# Substitutions in an antibody Fv against SAV0488

The target was the UPF0213 protein SAV0488 from Staphylococcus aureus: MDSHFVYIVKCSDGSLYTGYAKDVNARVEKHNRGQGAKYTKVRRPVHLVYQEMYETKSEALKREYEIKTYTRQKKLRLIKER

The starting antibody Fv was: VH: QVQLVQSGAEVKKPGASVKVSCKAFGYTFTDYYMHWVRQAPGQGLEWVGWIYPKSGRTNYAQKFQGRVTMTRDTSISTAYMELSRLRSDDTAVYYCARGKSGYNLFSAFAYWGQGTMVTVSS VL: DIQMTQSPSSVSASVGDRVTIACRASQSVYTFLNWYQQRPGKAPQLLIYAADNLQSGVPSRFSGSGSGTDFTLTINSLQPEDFATYYCQQSLGLSSTFGGGTKLEIK

Co-folded model of the target and the binder:
Amino acid sequence: MDSHFVYIVKCSDGSLYTGYAKDVNARVEKHNRGQGAKYTKVRRPVHLVYQEMYETKSEALKREYEIKTYTRQKKLRLIKER
Amino acid sequence: QVQLVQSGAEVKKPGASVKVSCKAFGYTFTDYYMHWVRQAPGQGLEWVGWIYPKSGRTNYAQKFQGRVTMTRDTSISTAYMELSRLRSDDTAVYYCARGKSGYNLFSAFAYWGQGTMVTVSS
Amino acid sequence: DIQMTQSPSSVSASVGDRVTIACRASQSVYTFLNWYQQRPGKAPQLLIYAADNLQSGVPSRFSGSGSGTDFTLTINSLQPEDFATYYCQQSLGLSSTFGGGTKLEIK
Repeated sequence: MDSHFVYIVKCSDGSLYTGYAKDVNARVEKHNRGQGAKYTKVRRPVHLVYQEMYETKSEALKREYEIKTYTRQKKLRLIKER
Repeated sequence: QVQLVQSGAEVKKPGASVKVSCKAFGYTFTDYYMHWVRQAPGQGLEWVGWIYPKSGRTNYAQKFQGRVTMTRDTSISTAYMELSRLRSDDTAVYYCARGKSGYNLFSAFAYWGQGTMVTVSS
Repeated sequence: DIQMTQSPSSVSASVGDRVTIACRASQSVYTFLNWYQQRPGKAPQLLIYAADNLQSGVPSRFSGSGSGTDFTLTINSLQPEDFATYYCQQSLGLSSTFGGGTKLEIK
């Protein structure tokens, strides 16, 4: 079975970025090399603060979309329940 | 209140198998990963693996791969851990544990069963 | 698997002392590091989660710090009930590992 992760990184300006990856460590490294996303490229370094695991890509992408609609406070609440 | 109640102590001979149960109370059993952790007498904690009751998906620590099987019965909110080909160094207390959150695979283990002593002796 | 190394394996201390316990991961676990207290004959109890967050009901004399590979549990002004064994646990990814434990004994 494959594992599909939805994650949140905290950026250098304190902002939160939500993404999807199969390998979260590799994805965070890619962000910090400036090869991840436009948002994170200019806000490096980033570090992992939250992750969830799903059995299918479809479930993970649906959750990623849902979390991307959250306010900052709702994301912080999610991170705090880690 | 969240409560995890485990089956009673077991005494087994080398080569046998043991199946420990963990009945969950006070929460939606299928929404949370269940973890198993063991502790040999006088020794530290050792993570054995997890099961996700909704899907039945499992993951085991490399040391136990091939000898441990985790299952569940969602109709009675009960998780099981079976360890086969027992040897004397499997003598330990086996705990079930649940995390703080159902969204996180590995939220911190806030809830623990009382433990089940499994003794393997010749 | 990520290896967790705890030190010291045991420490003798007196009531009122300050004690630090170290935990090192073989690779970065970011802040996915928890601390547990275990009294003899009891199941472990969660003390600290996500490196530095106190679990509800845990006295403020306990604190955690660190990120990446190096983590510390600090107990300020030891109380008689604090003599127990302490474990760190990494919680990153699909598997987990505990440190070997630190037994805190009364001097």

Binder residues are marked HC (heavy chain) or LC (light chain) and numbered sequentially along each chain. Unmarked residues belong to the target.

The site centred on the strand from L48 to M53, flanked by N25, E55 and both termini. Initially, LC Y30 and LC F32 covered the L48 end, HC R57 reached the N-terminus, and LC T31 hydrogen-bonded to the C-terminal R82.

All structures were modelled and all binding effects predicted from them; none was measured. Each design was built on, and compared with, the best so far, called the template.

## Design 1

HC Y103->G with HC S107->T was predicted to leave binding unchanged. Removing the ring cost contacts with E52 and R63, while threonine merely grazed R82. Either those contacts mattered little or gains elsewhere, including a salt bridge from HC R57 to E55, compensated. The template stood.

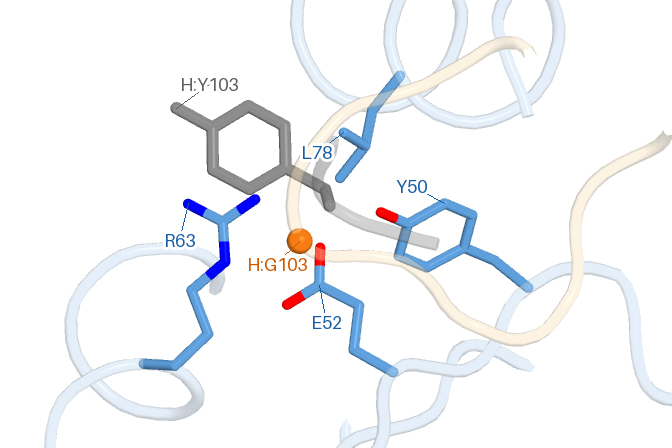
HC Y103->G near E52 and R63, with the old side chain gray, the new orange and target residues blue. In every panel, a dashed line is a polar contact in that particular model; the text follows the consensus of the predictions, so the two can differ.

## Design 2

The complex bearing LC F32->M, LC L92->I and LC L94->M was predicted to be far looser. The phenylalanine had spanned L48 through Q51 and R82; its replacement reached only L48 and V49. Losing that broad aromatic face probably outweighed added packing at the other substituted positions.

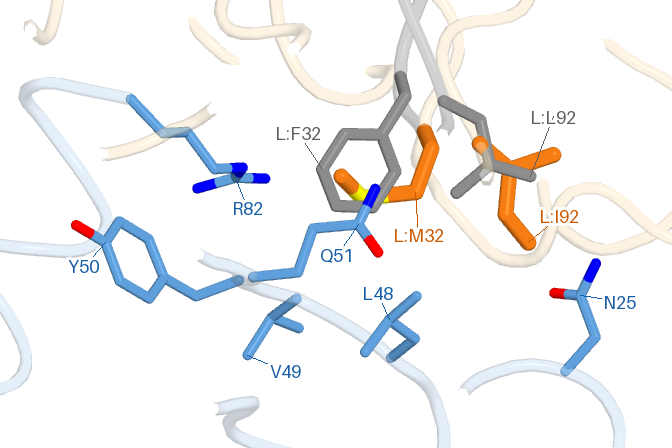
LC F32->M and LC L92->I beside N25, L48 to Q51, and R82.

## Design 3

Here HC S107->K with LC Y49->E sharply lowered predicted binding. Both original residues had only brushed the target's C-terminal end. Lysine gained a hydrogen bond to the R82 backbone, but glutamate formed no salt bridge. Partly burying new charges may have cost more than it returned.

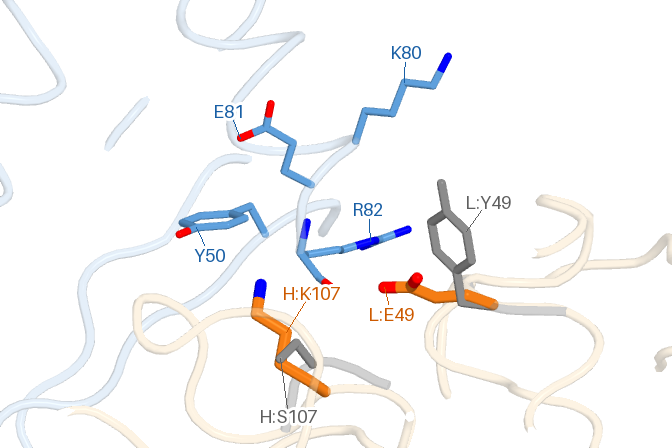
HC S107->K and LC Y49->E near K80, E81 and R82.

## Design 4

With HC K100->W and LC Y30->D, predicted binding fell steeply. The tyrosine had covered L48 and hydrogen-bonded to N25, while the lysine lay near E81 and R82. Aspartate is a poor partner for leucine, but the complex could not be modelled reliably, leaving the cause uncertain.

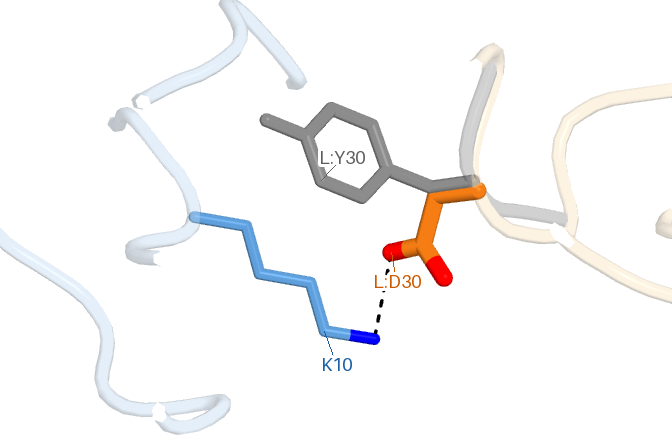
LC Y30->D near K10, with the old binder laid onto the new pose.

## Design 5

The HC M34->I, HC S101->A variant roughly matched the template in predicted binding. HC position 34 made no lasting target contact, and alanine, like serine, only skimmed E81, consistent with a neutral result. Neither substitution was kept.

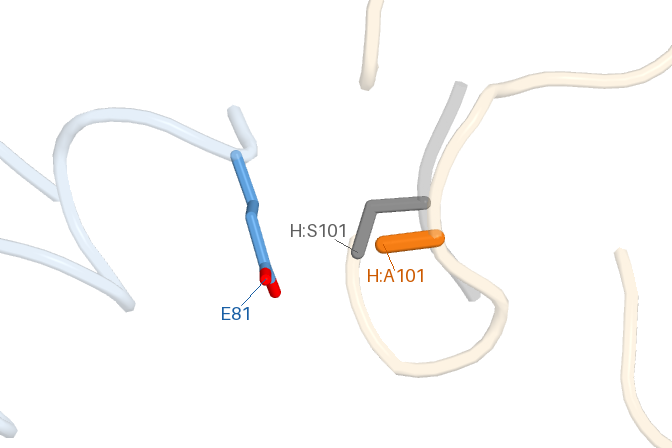
HC S101->A beside E81.

## Design 6

HC S101->G with LC G93->N was predicted to enhance binding, and this design became the template. Neither position made much contact before or after. However, HC F106 settled against F5, Q51 and E52 as HC Y103 left E52 and R63. Glycine may have let CDR-H3 rearrange, although neither substitution was tested alone.

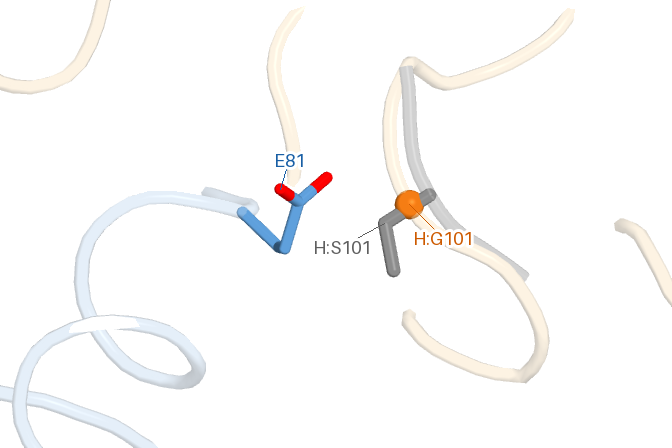
HC S101->G beside E81.

## Design 7

The complex bearing HC G101->Y and HC N104->S was modelled as much looser. Tyrosine added packing from K80 to R82, and serine kept only some of asparagine's faint contacts. HC S107 and LC T31 lost their hold on R82, suggesting that the added bulk disturbed its seating.

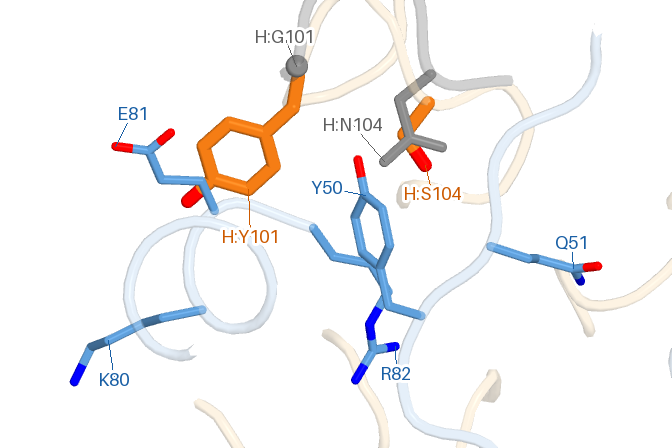
HC G101->Y and HC N104->S near Y50, Q51 and K80 to R82.

## Design 8

Here HC A108->E with LC F32->Q greatly lowered predicted binding. The alanine backbone had hydrogen-bonded to that of R82, and the phenylalanine had bridged R82 and the strand. No dependable structure emerged, so the idea that polar replacements disrupted this junction remained an inference.

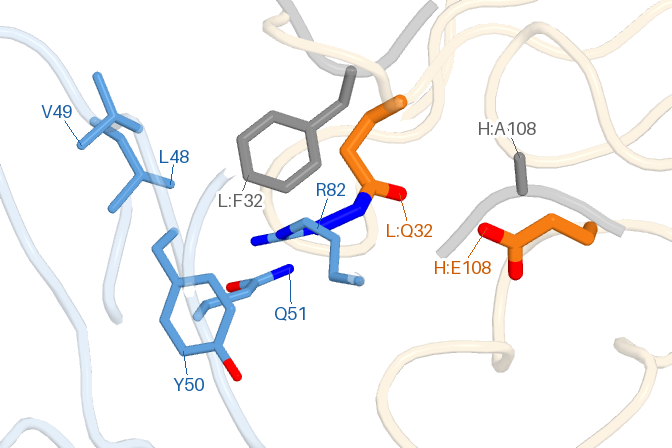
LC F32->Q and HC A108->E with L48 to Q51 and R82.

## Design 9

With HC G101->S and LC L92->N, predicted binding went down. Serine gained a hydrogen bond to the E81 backbone, and asparagine preserved leucine's backbone bond to Q51. Packing on R82 and F5 was lost elsewhere, perhaps outweighing the polar gains.

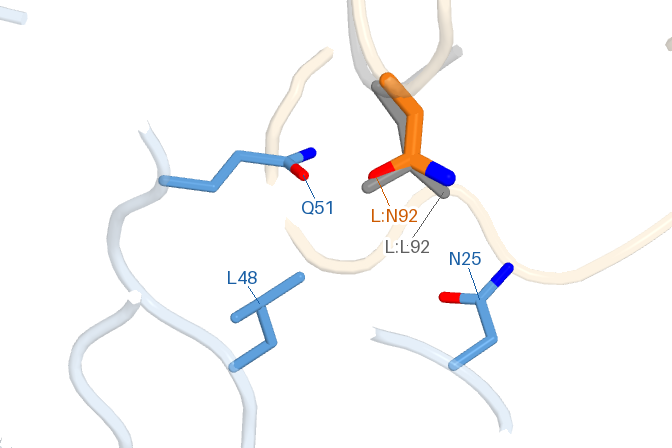
LC L92->N near N25, L48 and Q51.

## Design 10

The HC R57->M, LC N53->W variant was predicted to bind about as well as the template and was not retained. Methionine gave up arginine's hydrogen bonds to D2 and S3 but lay against M1, M53 and E55. Tryptophan added packing on I79 and K80, possibly balancing the loss.

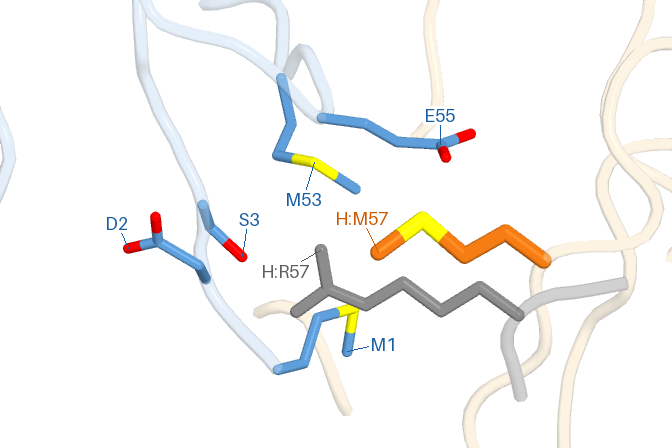
HC R57->M near M1 to S3, M53 and E55.

## Design 11

Together, HC K54->G, LC S91->D and LC L92->Y were predicted to reduce binding. Tyrosine gained a hydrogen bond to N25 and packing on L48, while the other positions never steadily engaged the target. These contacts did not explain the decline, though packing on R82 diminished elsewhere.

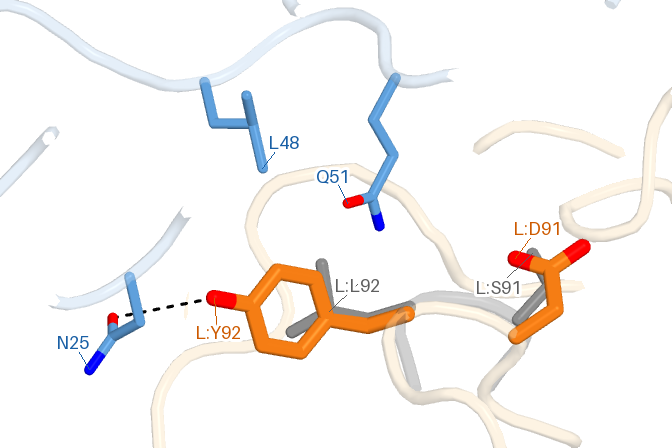
LC L92->Y and LC S91->D with N25, L48 and Q51.

## Design 12

The complex bearing HC R57->N and LC A50->E was expected to be far looser. Asparagine traded hydrogen bonds to D2 and S3 for bonding with E55. Glutamate formed a salt bridge with R82, but LC T31 lost its bond there. Charge pairing apparently could not offset the losses.

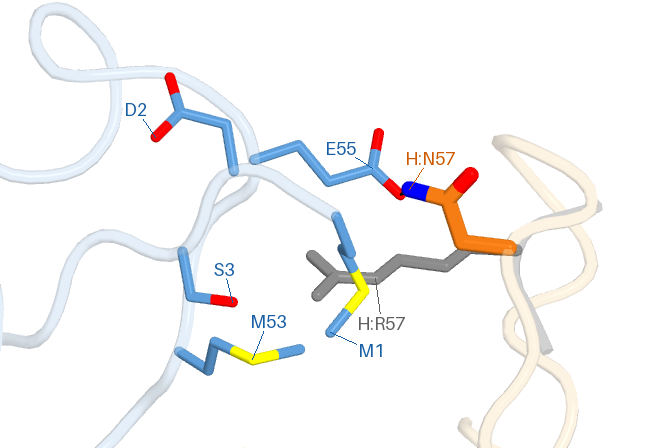
HC R57->N near D2, S3 and E55.

## Design 13

Here LC Y30->S, LC S95->T and LC S96->A lowered predicted binding severely. Serine hydrogen-bonded to the L48 backbone in place of tyrosine's packing, while the other positions had no stable target contact. Uncovering the hydrophobic leucine was the likeliest cost.

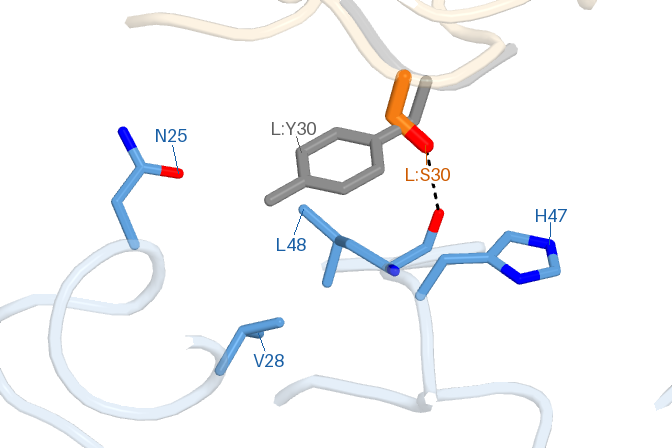
LC Y30->S near N25, V28 and L48.

## Design 14

With HC R57->W and LC Y30->N, predicted binding dropped sharply. Tryptophan packed broadly but lacked arginine's bonds to D2 and S3, and asparagine scarcely reached L48. LC F32 also lost V49 and R82, suggesting that the CDR-L1 rings supported each other.

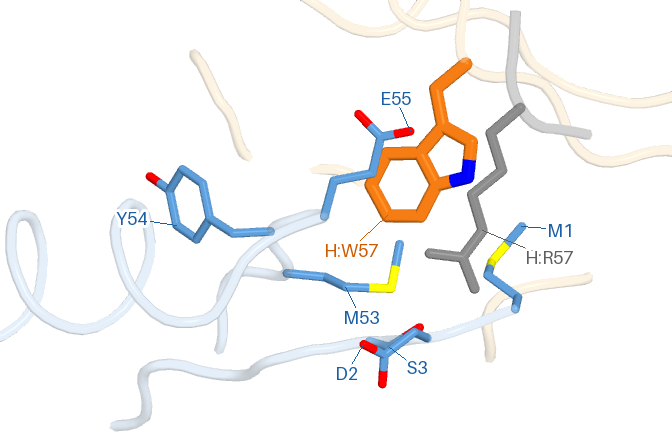
HC R57->W near M1 to S3 and M53 to E55.

## Design 15

The HC S55->R, HC R57->K, LC Y49->W variant resembled the template in predicted binding and was set aside. HC R55 exchanged the hydrogen bond to E55 for a salt bridge with E59, lysine released D2 and S3, and tryptophan replaced a bond to K80 with packing. Gains and losses seemingly cancelled.

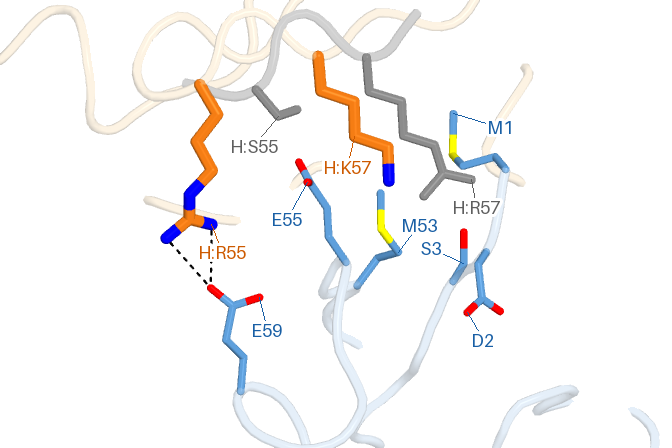
HC R57->K and HC S55->R near M1 to S3, E55 and E59.

## Design 16

HC Y52->N with HC F106->S was predicted to weaken binding. The new residues hydrogen-bonded to E55 and Q51, respectively, but phenylalanine's packing across F5 and Q51 to M53 disappeared. Small polar groups probably could not replace the surface buried by that ring.

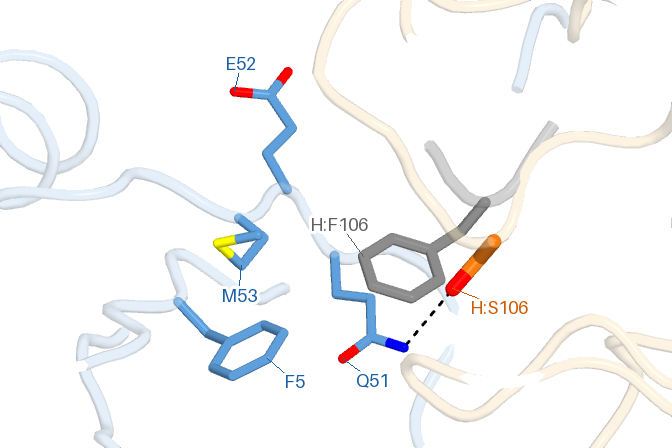
HC F106->S beside F5 and Q51 to M53.

## Design 17

The complex bearing HC R57->K, LC Y49->A and LC L92->H was predicted to be slightly tighter, and this design became the template. Histidine, which can donate and accept hydrogen bonds, engaged N25 and Q51 while keeping the backbone bond to Q51. This may have outweighed the bonds to D2, S3 and K80 surrendered at the other positions.

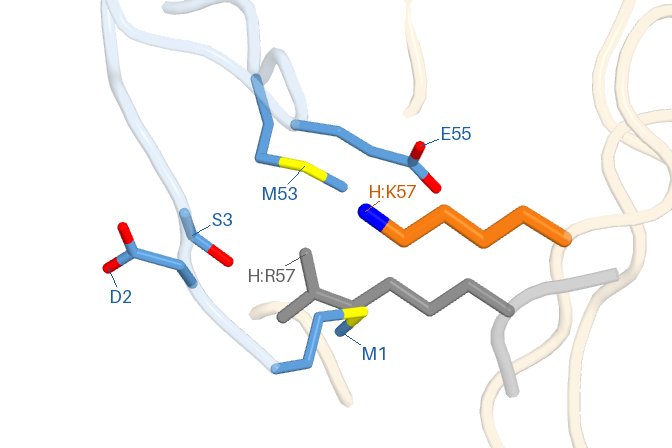
HC R57->K near M1 to S3, M53 and E55.

## Design 18

Here HC K57->R with HC S107->T raised predicted binding slightly, and both entered the template. Arginine recovered M53 and the hydrogen bonds to S3 and the D2 backbone, plausibly through its branched guanidinium group. Threonine rested on R82 as serine had, and HC N104 gained bonds to Y50 and Q51. The individual contributions remained unresolved.

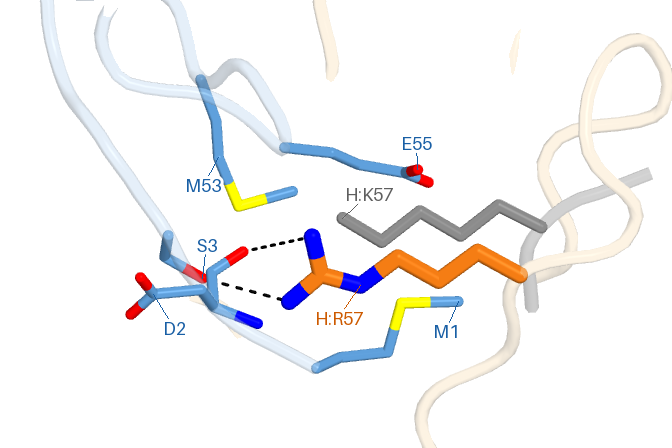
HC K57->R near D2, S3, M53 and E55.

## Design 19

With HC Y52->R, HC T107->S and LC Y30->S, predicted binding went down. Arginine gained a salt bridge with E55, and HC S107 still contacted R82. LC S30 again exchanged packing on L48 for a bond to its backbone, probably an unfavorable trade.

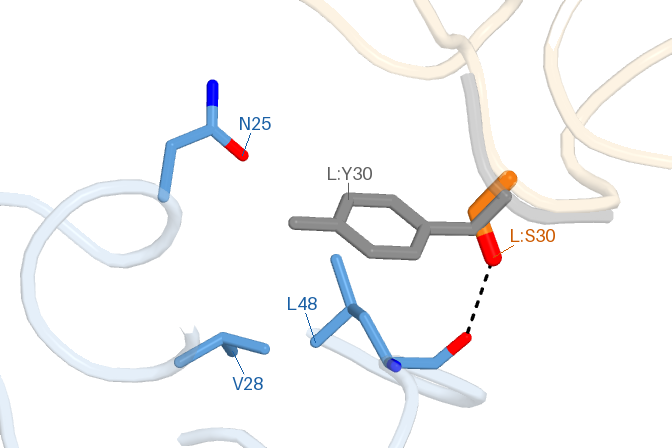
LC Y30->S near N25, V28 and L48.

## What the predictions favored

Design 18 was the best overall, with far better predicted binding than the start. It carried HC S101->G, HC S107->T, LC Y49->A, LC L92->H and LC G93->N.

Its sequence was: VH: QVQLVQSGAEVKKPGASVKVSCKAFGYTFTDYYMHWVRQAPGQGLEWVGWIYPKSGRTNYAQKFQGRVTMTRDTSISTAYMELSRLRSDDTAVYYCARGKGGYNLFTAFAYWGQGTMVTVSS VL: DIQMTQSPSSVSASVGDRVTIACRASQSVYTFLNWYQQRPGKAPQLLIAAADNLQSGVPSRFSGSGSGTDFTLTINSLQPEDFATYYCQQSHNLSSTFGGGTKLEIK

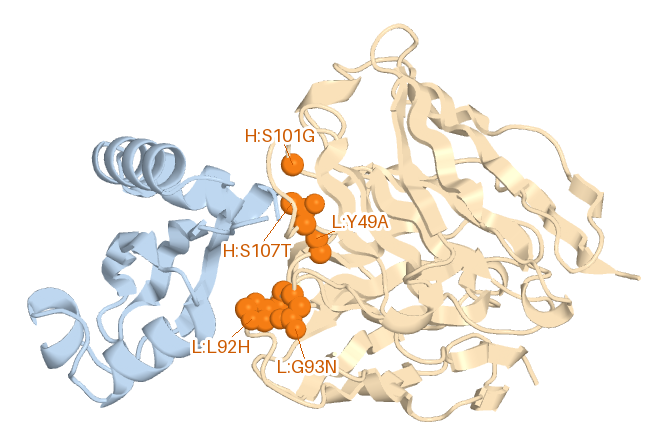
The final complex, with the target pale blue, the binder pale orange and side chains that differ from the start as orange spheres.

The predictions favored aromatic cover along the target strand: LC Y30 on L48, LC F32 across L48 to Q51 and R82, and HC F106 over F5 and Q51 to M53. Every design replacing one of these rings fared worse, although each also carried other substitutions.

Around that core, they favored hydrogen-bonding side chains, with LC H92 facing N25 and Q51, LC T31 facing R82, and HC R57 facing D2 and S3. Methionine or lysine at HC position 57 was tolerated in some combinations. Compact residues, namely HC G101, HC T107, HC A108 and LC A50, appeared to suit the target's C-terminus.

The predictions disfavored designs that introduced charge around R82 or bulk at HC position 101, and those that gave up a core ring, even when they gained a hydrogen bond or salt bridge in return.